The starting design is a 63-residue helical minibinder lying across a VapC family toxin, from a type II toxin-antitoxin system of Verrucomicrobiota. All structures and binding effects described here are computed, not measured.

Target: MKSVAVRAWLLDTHALLWALYADRRLSPAAKRHIDGELPVYYATVSFWEIALKRGGKGFDFEIEDDWDIVIPRALEEAGIIRLDLEARDCRRMEDLPLHHRDPFDRMLAAQALRRRFGIVSRDTCFDGYGVVRGW

Starting binder: MSDYYRRDNPELRAAIARKLRYLLELIASGDATDEDAEAYRRFPRWLRDLVPPSPAVEALLRR

Modelled complex:
């Protein structure tokens, strides 16, 4: 399949957690992207998603109570680069199709599209935004 | 949490070194964007030390 060359990979929240915790739900292709030569980023909005969804039905994942210290430290040691939300990311989100309700996915797609990043995610909803998905 | 992020993990160090070499080669060849240079600078210094830049590349990174 021919695709536009991406400059980096942005992890969604699940891919981030599955990578850090060596969860087998991380696909072999996702692992190759994370271990490959392109830079790998995480978005700080993933911390918001973790806080909101922790312990809920859609977040079947146990993490440390002090995850707000443990996870950012682990990401730094793994060489996964922090991507802060910028106003321009939010502006780009306005151009996305309105077929999807999850604000975290829309935000990640906007951040990726603005930078020509691909997204590492199992969620096929990203295919509808025109972002390259690595899974 | 797994031991994946342990500092002495050779697979992790190799993956990080590949990313650093990629970015440094873009900078050295003049193909790097400002964002590529910024991506390089966002690595912690102790990780950047895995692949020390040449003096010429270091000068480019200082602006």
């Amino acid at each position: 399949m021919k695709s536009v060359a991406v400059r980096a990979w942005l992890l969604d929240t699940h891919a981030l957690l599955w990578a850090l915790y060596a969860d087998r739900r991380l696909s072999p292709a996702a692992k190759r992207h994370i271990d490959g030569e392109l830079p790998v980023y995480y978005a700080t909005v993933s911390f918001w998603e973790i806080a909101l969804k922790r312990g809920g039905k859609g977040f079947d994942f146990e993490i440390e109570d002090d995850w707000d210290i443990v996870i950012p430290r682990a990401l730094e040691e793994a060489g996964i680069i922090r991507l802060d939300l910028e106003a321009r990311d939010c502006r780009r989100m306005e151009d996305l199709p309105l077929h999807h309700r999850d604000p975290f996915d829309r935000m990640l797609a906007a951040q990726a599209l603005r930078r020509r990043f691909g997204i590492v995610s199992r969620d096929t909803c990203f295919d509808g935004y025109g972002v390259v998905r690595g899974w | 949490m797994s031991d994946y992020y342990r500092r002495d993990n050779p697979e992790l160090r190799a993956a990080i070194a590949r990313k650093l070499r990629y970015l440094l080669e873009l900078i050295a060849s003049g193909d790097a964007t400002d964002e590529d240079a910024e991506a390089y600078r966002r690595f912690p210094r102790w990780l950047r030390d895995l692949v020390p830049p040449s003096p010429a590349v270091e000068a480019l990174l200082r602006r």

The binder's N-terminal loop rests against target L20 to A22, and helix 1 follows target I34 to P39. Helix 2 presents acids to target R7, while the stretch leading into helix 3 covers target E76 to R82. Below, residues belong to the binder unless assigned to the target, and the parent is the best design at that point.

The first variant combines M1K, D36Y and L47A. M1 lies against target L20, Y21 and A74, D36 pairs with target R7, and L47 brushes target E76, E77 and G79. Predicted affinity declines. K1 and Y36 make only glancing contact and A47 none that lasts, so lost packing and a lost salt bridge may both contribute.

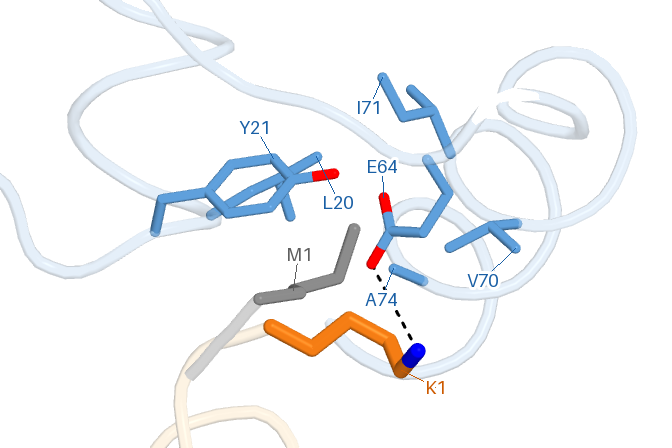
M1K beside target L20, Y21 and A74, with the old side chain gray, the new one orange and target residues blue. Here and below, any dashes link polar atoms that lie close in one sampled model; some don't hold up in repeat predictions, and the text doesn't count them.

F43N and P44I replace residues that cover target G79 and I81, and target E76, respectively. Binding drops, per model. N43 keeps only target G79, and I44 disengages. A new salt bridge from R45 to target E76 apparently cannot repay the lost nonpolar contact.

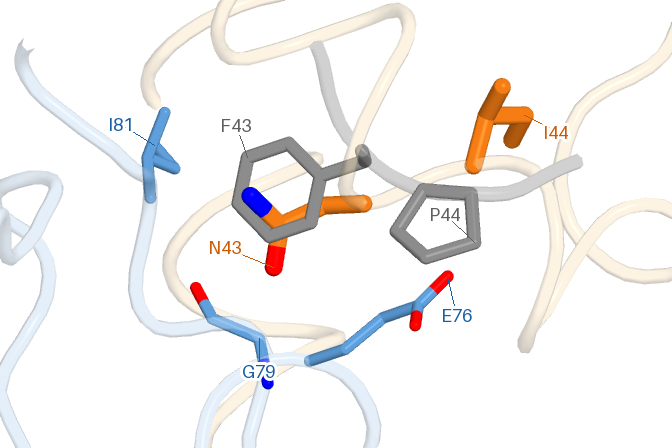
F43N and P44I near target E76, G79 and I81.

L23V shortens the side chain on target P39, and F43A removes the ring over target G79 and I81. The variant is expected to fall far short of the parent. It cannot be placed reliably, perhaps because both replacements strip hydrophobic bulk from the interface.

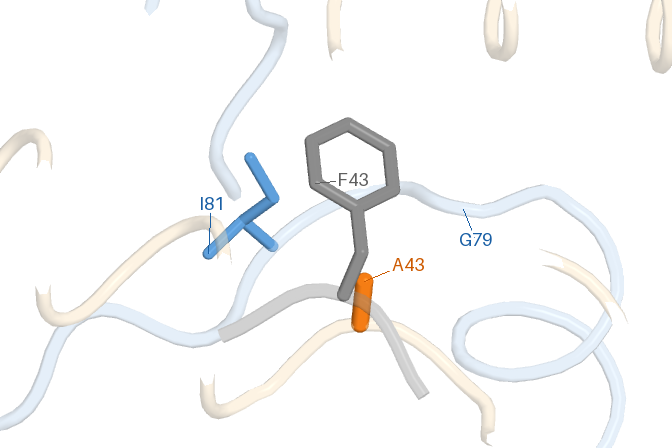
F43A by target G79 and I81.

R18L and R42W replace arginines that hydrogen-bond to the backbone of target D35 and R82, respectively, and F43N again removes the ring over target I81. The set likely makes a looser binder. L18 meets target G36 and E37, and W42 lies along target I81 and R82, but both hydrogen bonds vanish and N43 only grazes target G79. Any of these losses could matter.

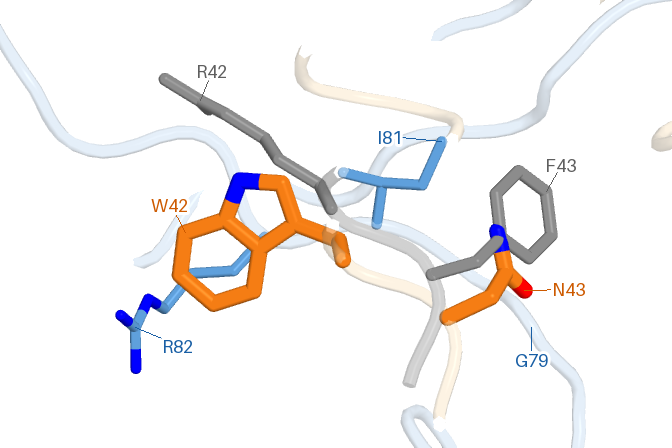
R42W and F43N near target G79, I81 and R82.

In L26M, W46R and L47F, the outgoing L26 has no lasting target contact, W46 leans on target E77, and L47 skims the same area. Per the model, the set probably enhances recognition, and it becomes the parent. R46 forms a salt bridge with target E77, taking over from the binder's R7, and F47 settles against that glutamate. M26 stays clear, so the gain plausibly comes from helix 3.

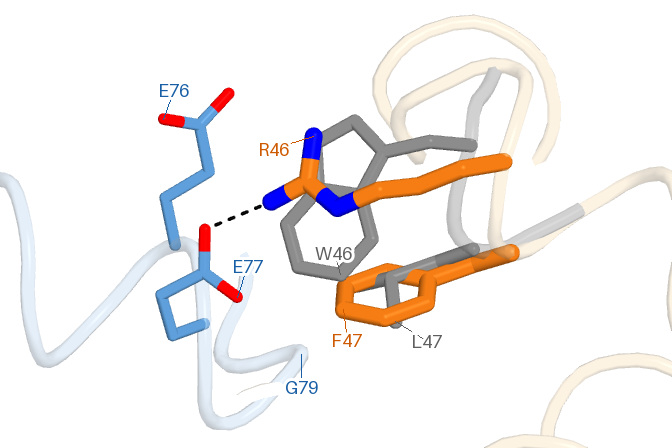
L47F and W46R beside target E76, E77 and G79.

S2M alters a residue sharing a backbone hydrogen bond with target L20, and E35A removes an acid paired with target R115. Computed affinity declines. M2 spreads over target L20, Y21, V70 and A74, but M1 gives up part of that patch, and A35 forms no salt bridge. The likely result is swapped packing and one charge pair fewer.

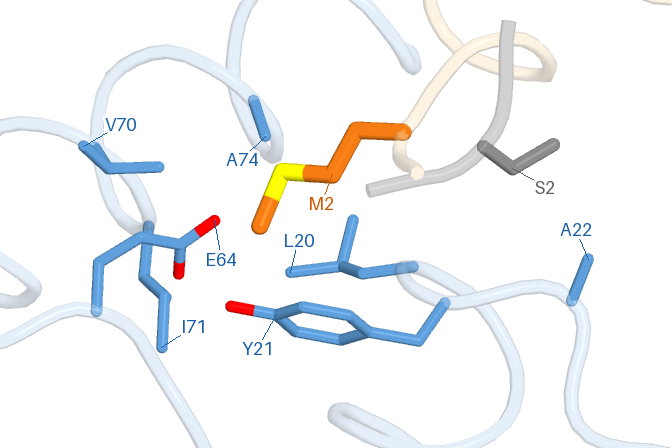
S2M among target L20, Y21, V70 and A74.

Y22R replaces a ring on target L38 and P39, while D36E lengthens the acid paired with target R7. Modelled binding rises, and both are carried forward. R22 still touches target P39, E36 keeps the salt bridge, and D31 now pairs with target R7 too. Better charge matching there may explain the gain, though neither replacement is tested alone.

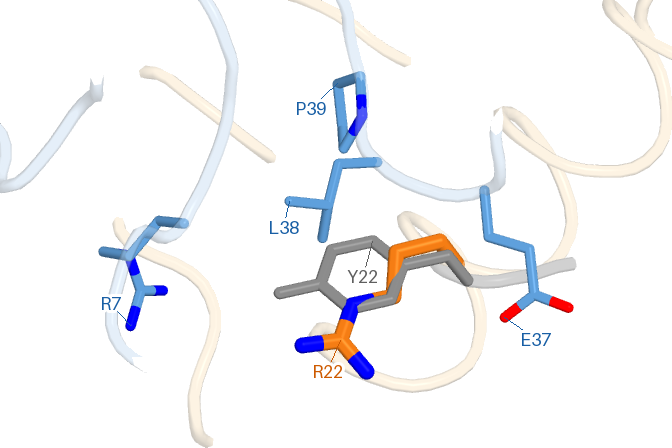
Y22R with target R7, E37, L38 and P39.

E35N and E36Q neutralize the partners of target R115 and R7, and A39R enlarges a residue tucked against target Y41 and I81. The variant is expected to bind far less well than the parent. No dependable complex emerges. Trading acids for an arginine probably suits this basic patch poorly, and R39 may also be crowded.

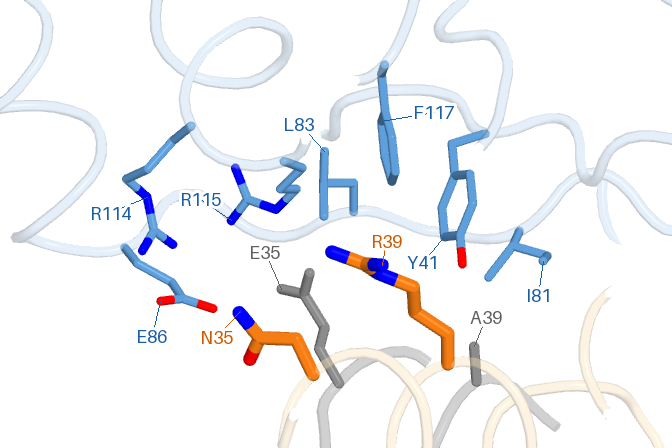
A39R and E35N near target Y41, I81 and R115.

Y4G removes a ring that grazes target D35, and L12I reshapes the side chain on target A78. The pair likely leaves binding neither tighter nor looser, so the parent stays. G4 disengages and I12 touches only lightly, while A15 regains target D35. The Y4 ring seems dispensable in this parent.

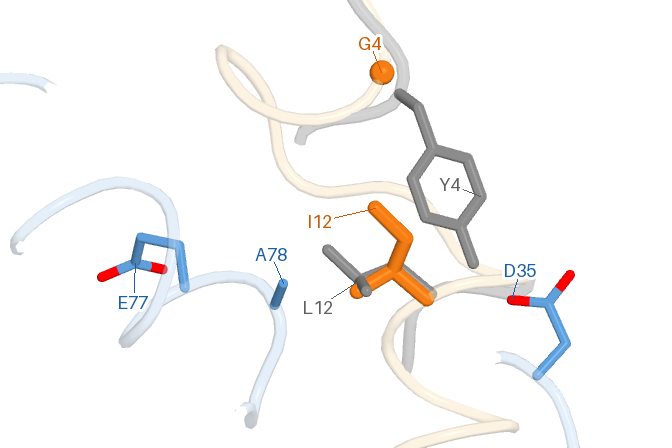
L12I and Y4G near target D35, E77 and A78.

S2R, Y5F and R42E change residues that hydrogen-bond to the backbone of target L20, A19 and R82, respectively. Per the model, recognition probably stays intact, and the parent is retained. All these bonds disappear, though F5 still covers target A19, L20 and A78. The bonds may be worth little, or the replacements may offset one another.

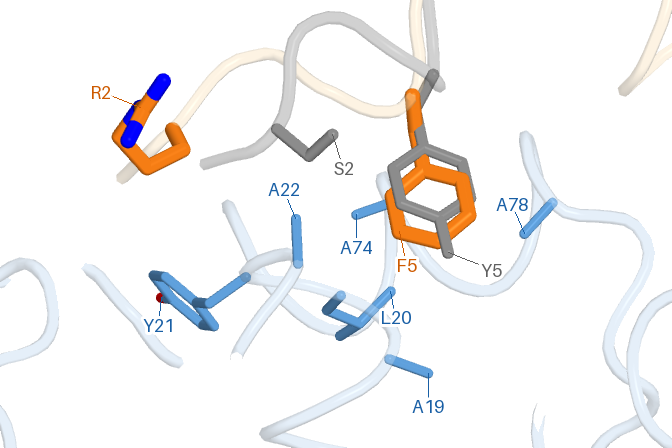
Y5F and S2R beside target A19, L20, Y21 and A78.

L12M and L23Y replace the leucines on target A78 and P39, and E36K reverses the charge facing target R7. Predicted affinity declines sharply. The binder has no trustworthy placement. Repulsion between K36 and target R7 is a natural suspect, though Y23 could also be too bulky.

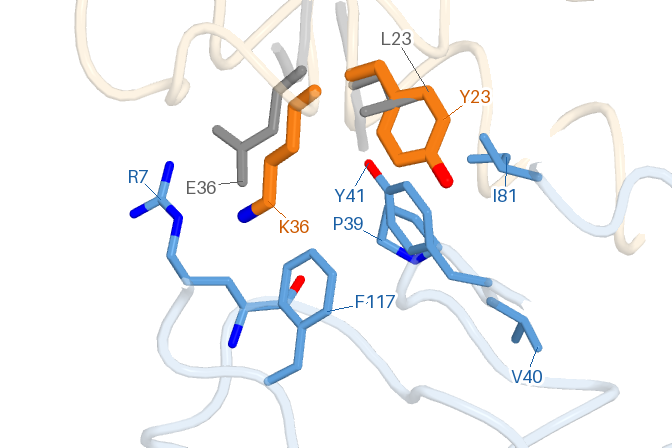
L23Y and E36K, laid onto the parent's pose, near target R7, P39 and I81.

K19W replaces a lysine that hydrogen-bonds to the backbone of target I34 and G36, and E35D shortens the partner of target R115. Binding drops steeply, per model, leaving the pose uncertain. Tryptophan cannot mimic an amine reaching several carbonyls, and aspartate may not reach the arginine. Either could be responsible.

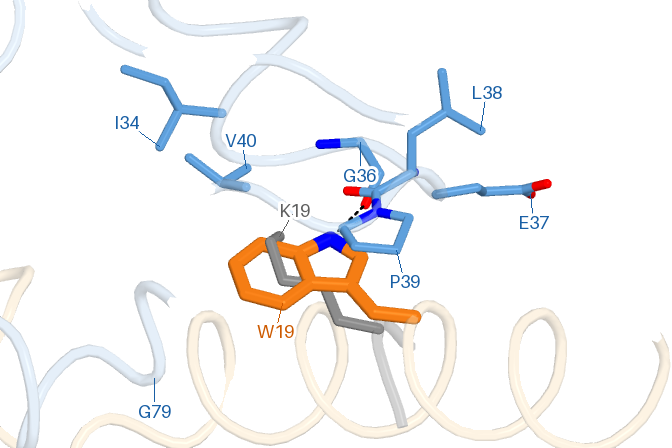
K19W against target I34 and G36 to V40.

L12F and L23M change the same leucines, on target A78 and P39. The variant is expected to surpass the parent, and takes its place. F12 stays on target A78, while M23 extends from target P39 to I81. A broader ring and a longer, flexible chain may fill these nonpolar surfaces better, but their contributions cannot be separated.

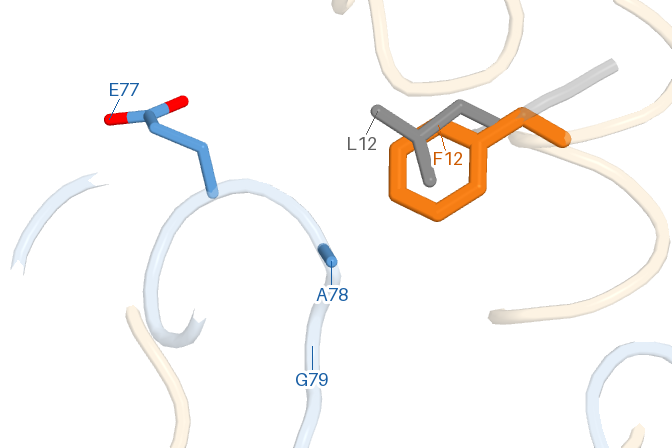
L12F by target E77, A78 and G79.

F12W enlarges the ring on target A78, and E36T removes the acid paired with target R7. Together they likely make a much looser binder. W12 adds contacts with target I34 and D35 and a hydrogen bond to the backbone of target A78. However, T36 disengages, D31 loses its bond to target R7, and M23 leaves target I81. Releasing the arginine probably outweighs the additions, unless the larger ring itself unseats helix 1.

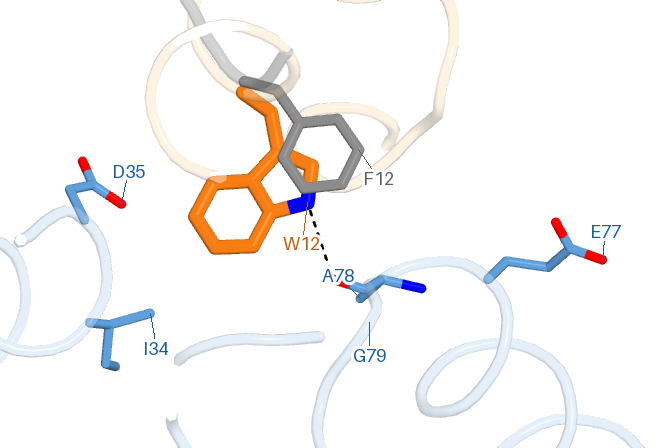
F12W among target I34, D35 and A78.

M1L changes the residue on target L20, Y21 and A74, and M26F one that skims target R7. Per the model, this probably impairs recognition. L1 keeps the same partners, F26 rests against target R7, and R22 gains a salt bridge with target E37. The contacts do not explain the decline.

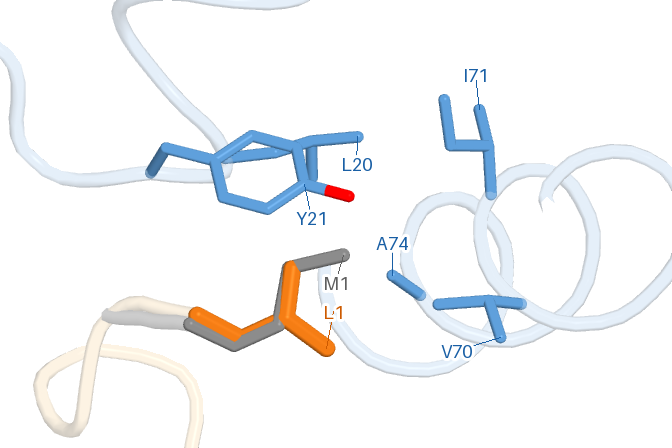
M1L beside target L20, Y21 and A74.

A32E adds an acid where alanine brushes target R7, and P44H replaces the proline on target E76. Computed affinity holds steady, and neither is kept. E32 forms no salt bridge, and H44 lets go as R46 picks up target E76. Merely placing another acid near the arginine seems insufficient.

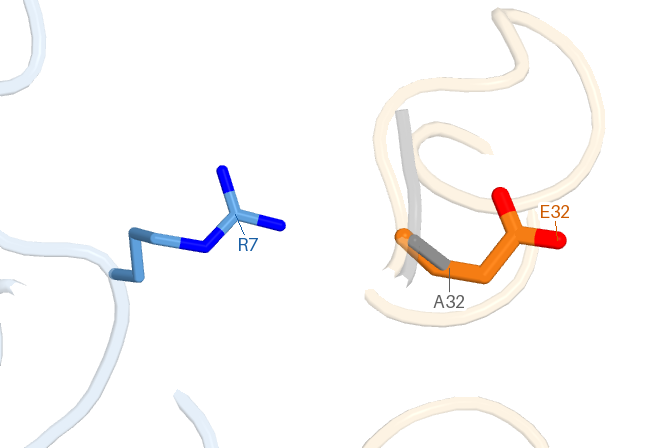
A32E near target R7.

R18K and K19E alter the basic pair that hydrogen-bonds to the backbone of target D35, and of target I34 and G36, respectively. Modelled binding falls heavily, and no convincing pose remains. Glutamate cannot donate hydrogen bonds to carbonyls and would sit near target D35 and E37, making K19E the likelier cause.

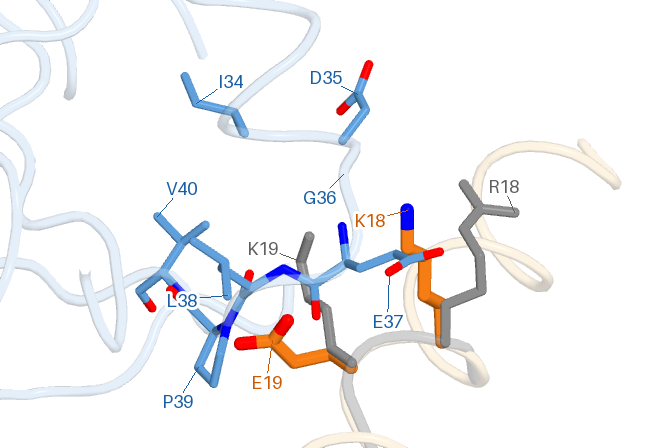
K19E and R18K, laid onto the parent's pose, along target I34 to V40.

E35L replaces the acid paired with target R115, and F47R the ring against target E77. The variant is expected to fall short of the parent. L35 touches target R7 and R115 without pairing charges, while R47 hydrogen-bonds to the backbone of target E77. The lost salt bridge, along with M23 leaving target I81, plausibly costs more than that bond returns.

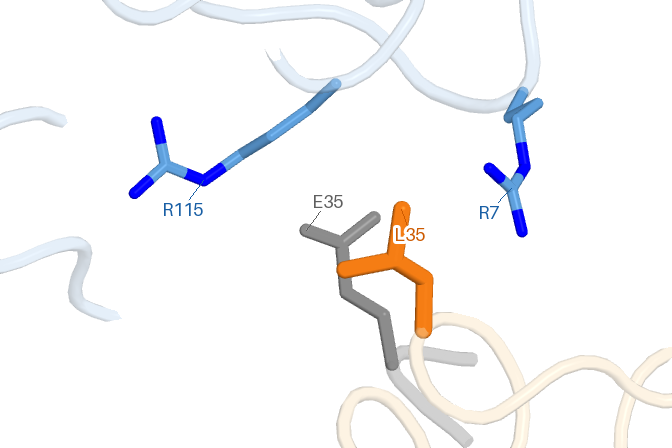
E35L near target R7 and R115, with the parent laid onto the variant's pose.

The best design overall carries L12F, Y22R, L23M, L26M, D36E, W46R and L47F. It is predicted to bind far better than the start, with a confidently modelled interface.

Final binder: MSDYYRRDNPEFRAAIARKLRRMLEMIASGDATDEEAEAYRRFPRRFRDLVPPSPAVEALLRR

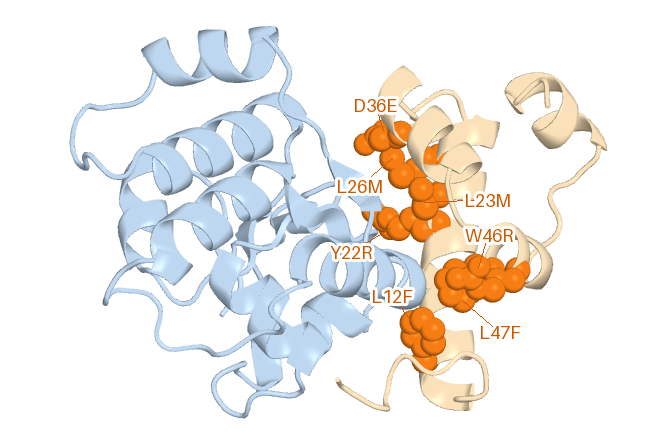
The final complex, with the target pale blue, the binder pale orange and side chains that differ from the start as orange spheres.

The predictions favor a binder that matches charges around a nonpolar center, although every variant combines replacements and the preferences at single positions are therefore inferred. Glutamates at 35 and 36 suit target R115 and R7, and arginine at 46 suits target E77. Lysine at 19, with arginine at 18 beside it, engages the backbone of target I34 to G36. For the center, the predictions favor phenylalanine at 12 on target A78, methionine at 23 spanning target P39 and I81, a small residue at 39, and phenylalanines at 43 and 47, over target G79 and I81 and against target E77. Methionine at 1 covers target L20, Y21 and A74.

Positions 4, 5 and 32 look more forgiving. The changes to avoid are removing the acid at 35 or 36, replacing K19 and shrinking F43, since every variant that does so is predicted to bind worse, even when it gains contacts elsewhere.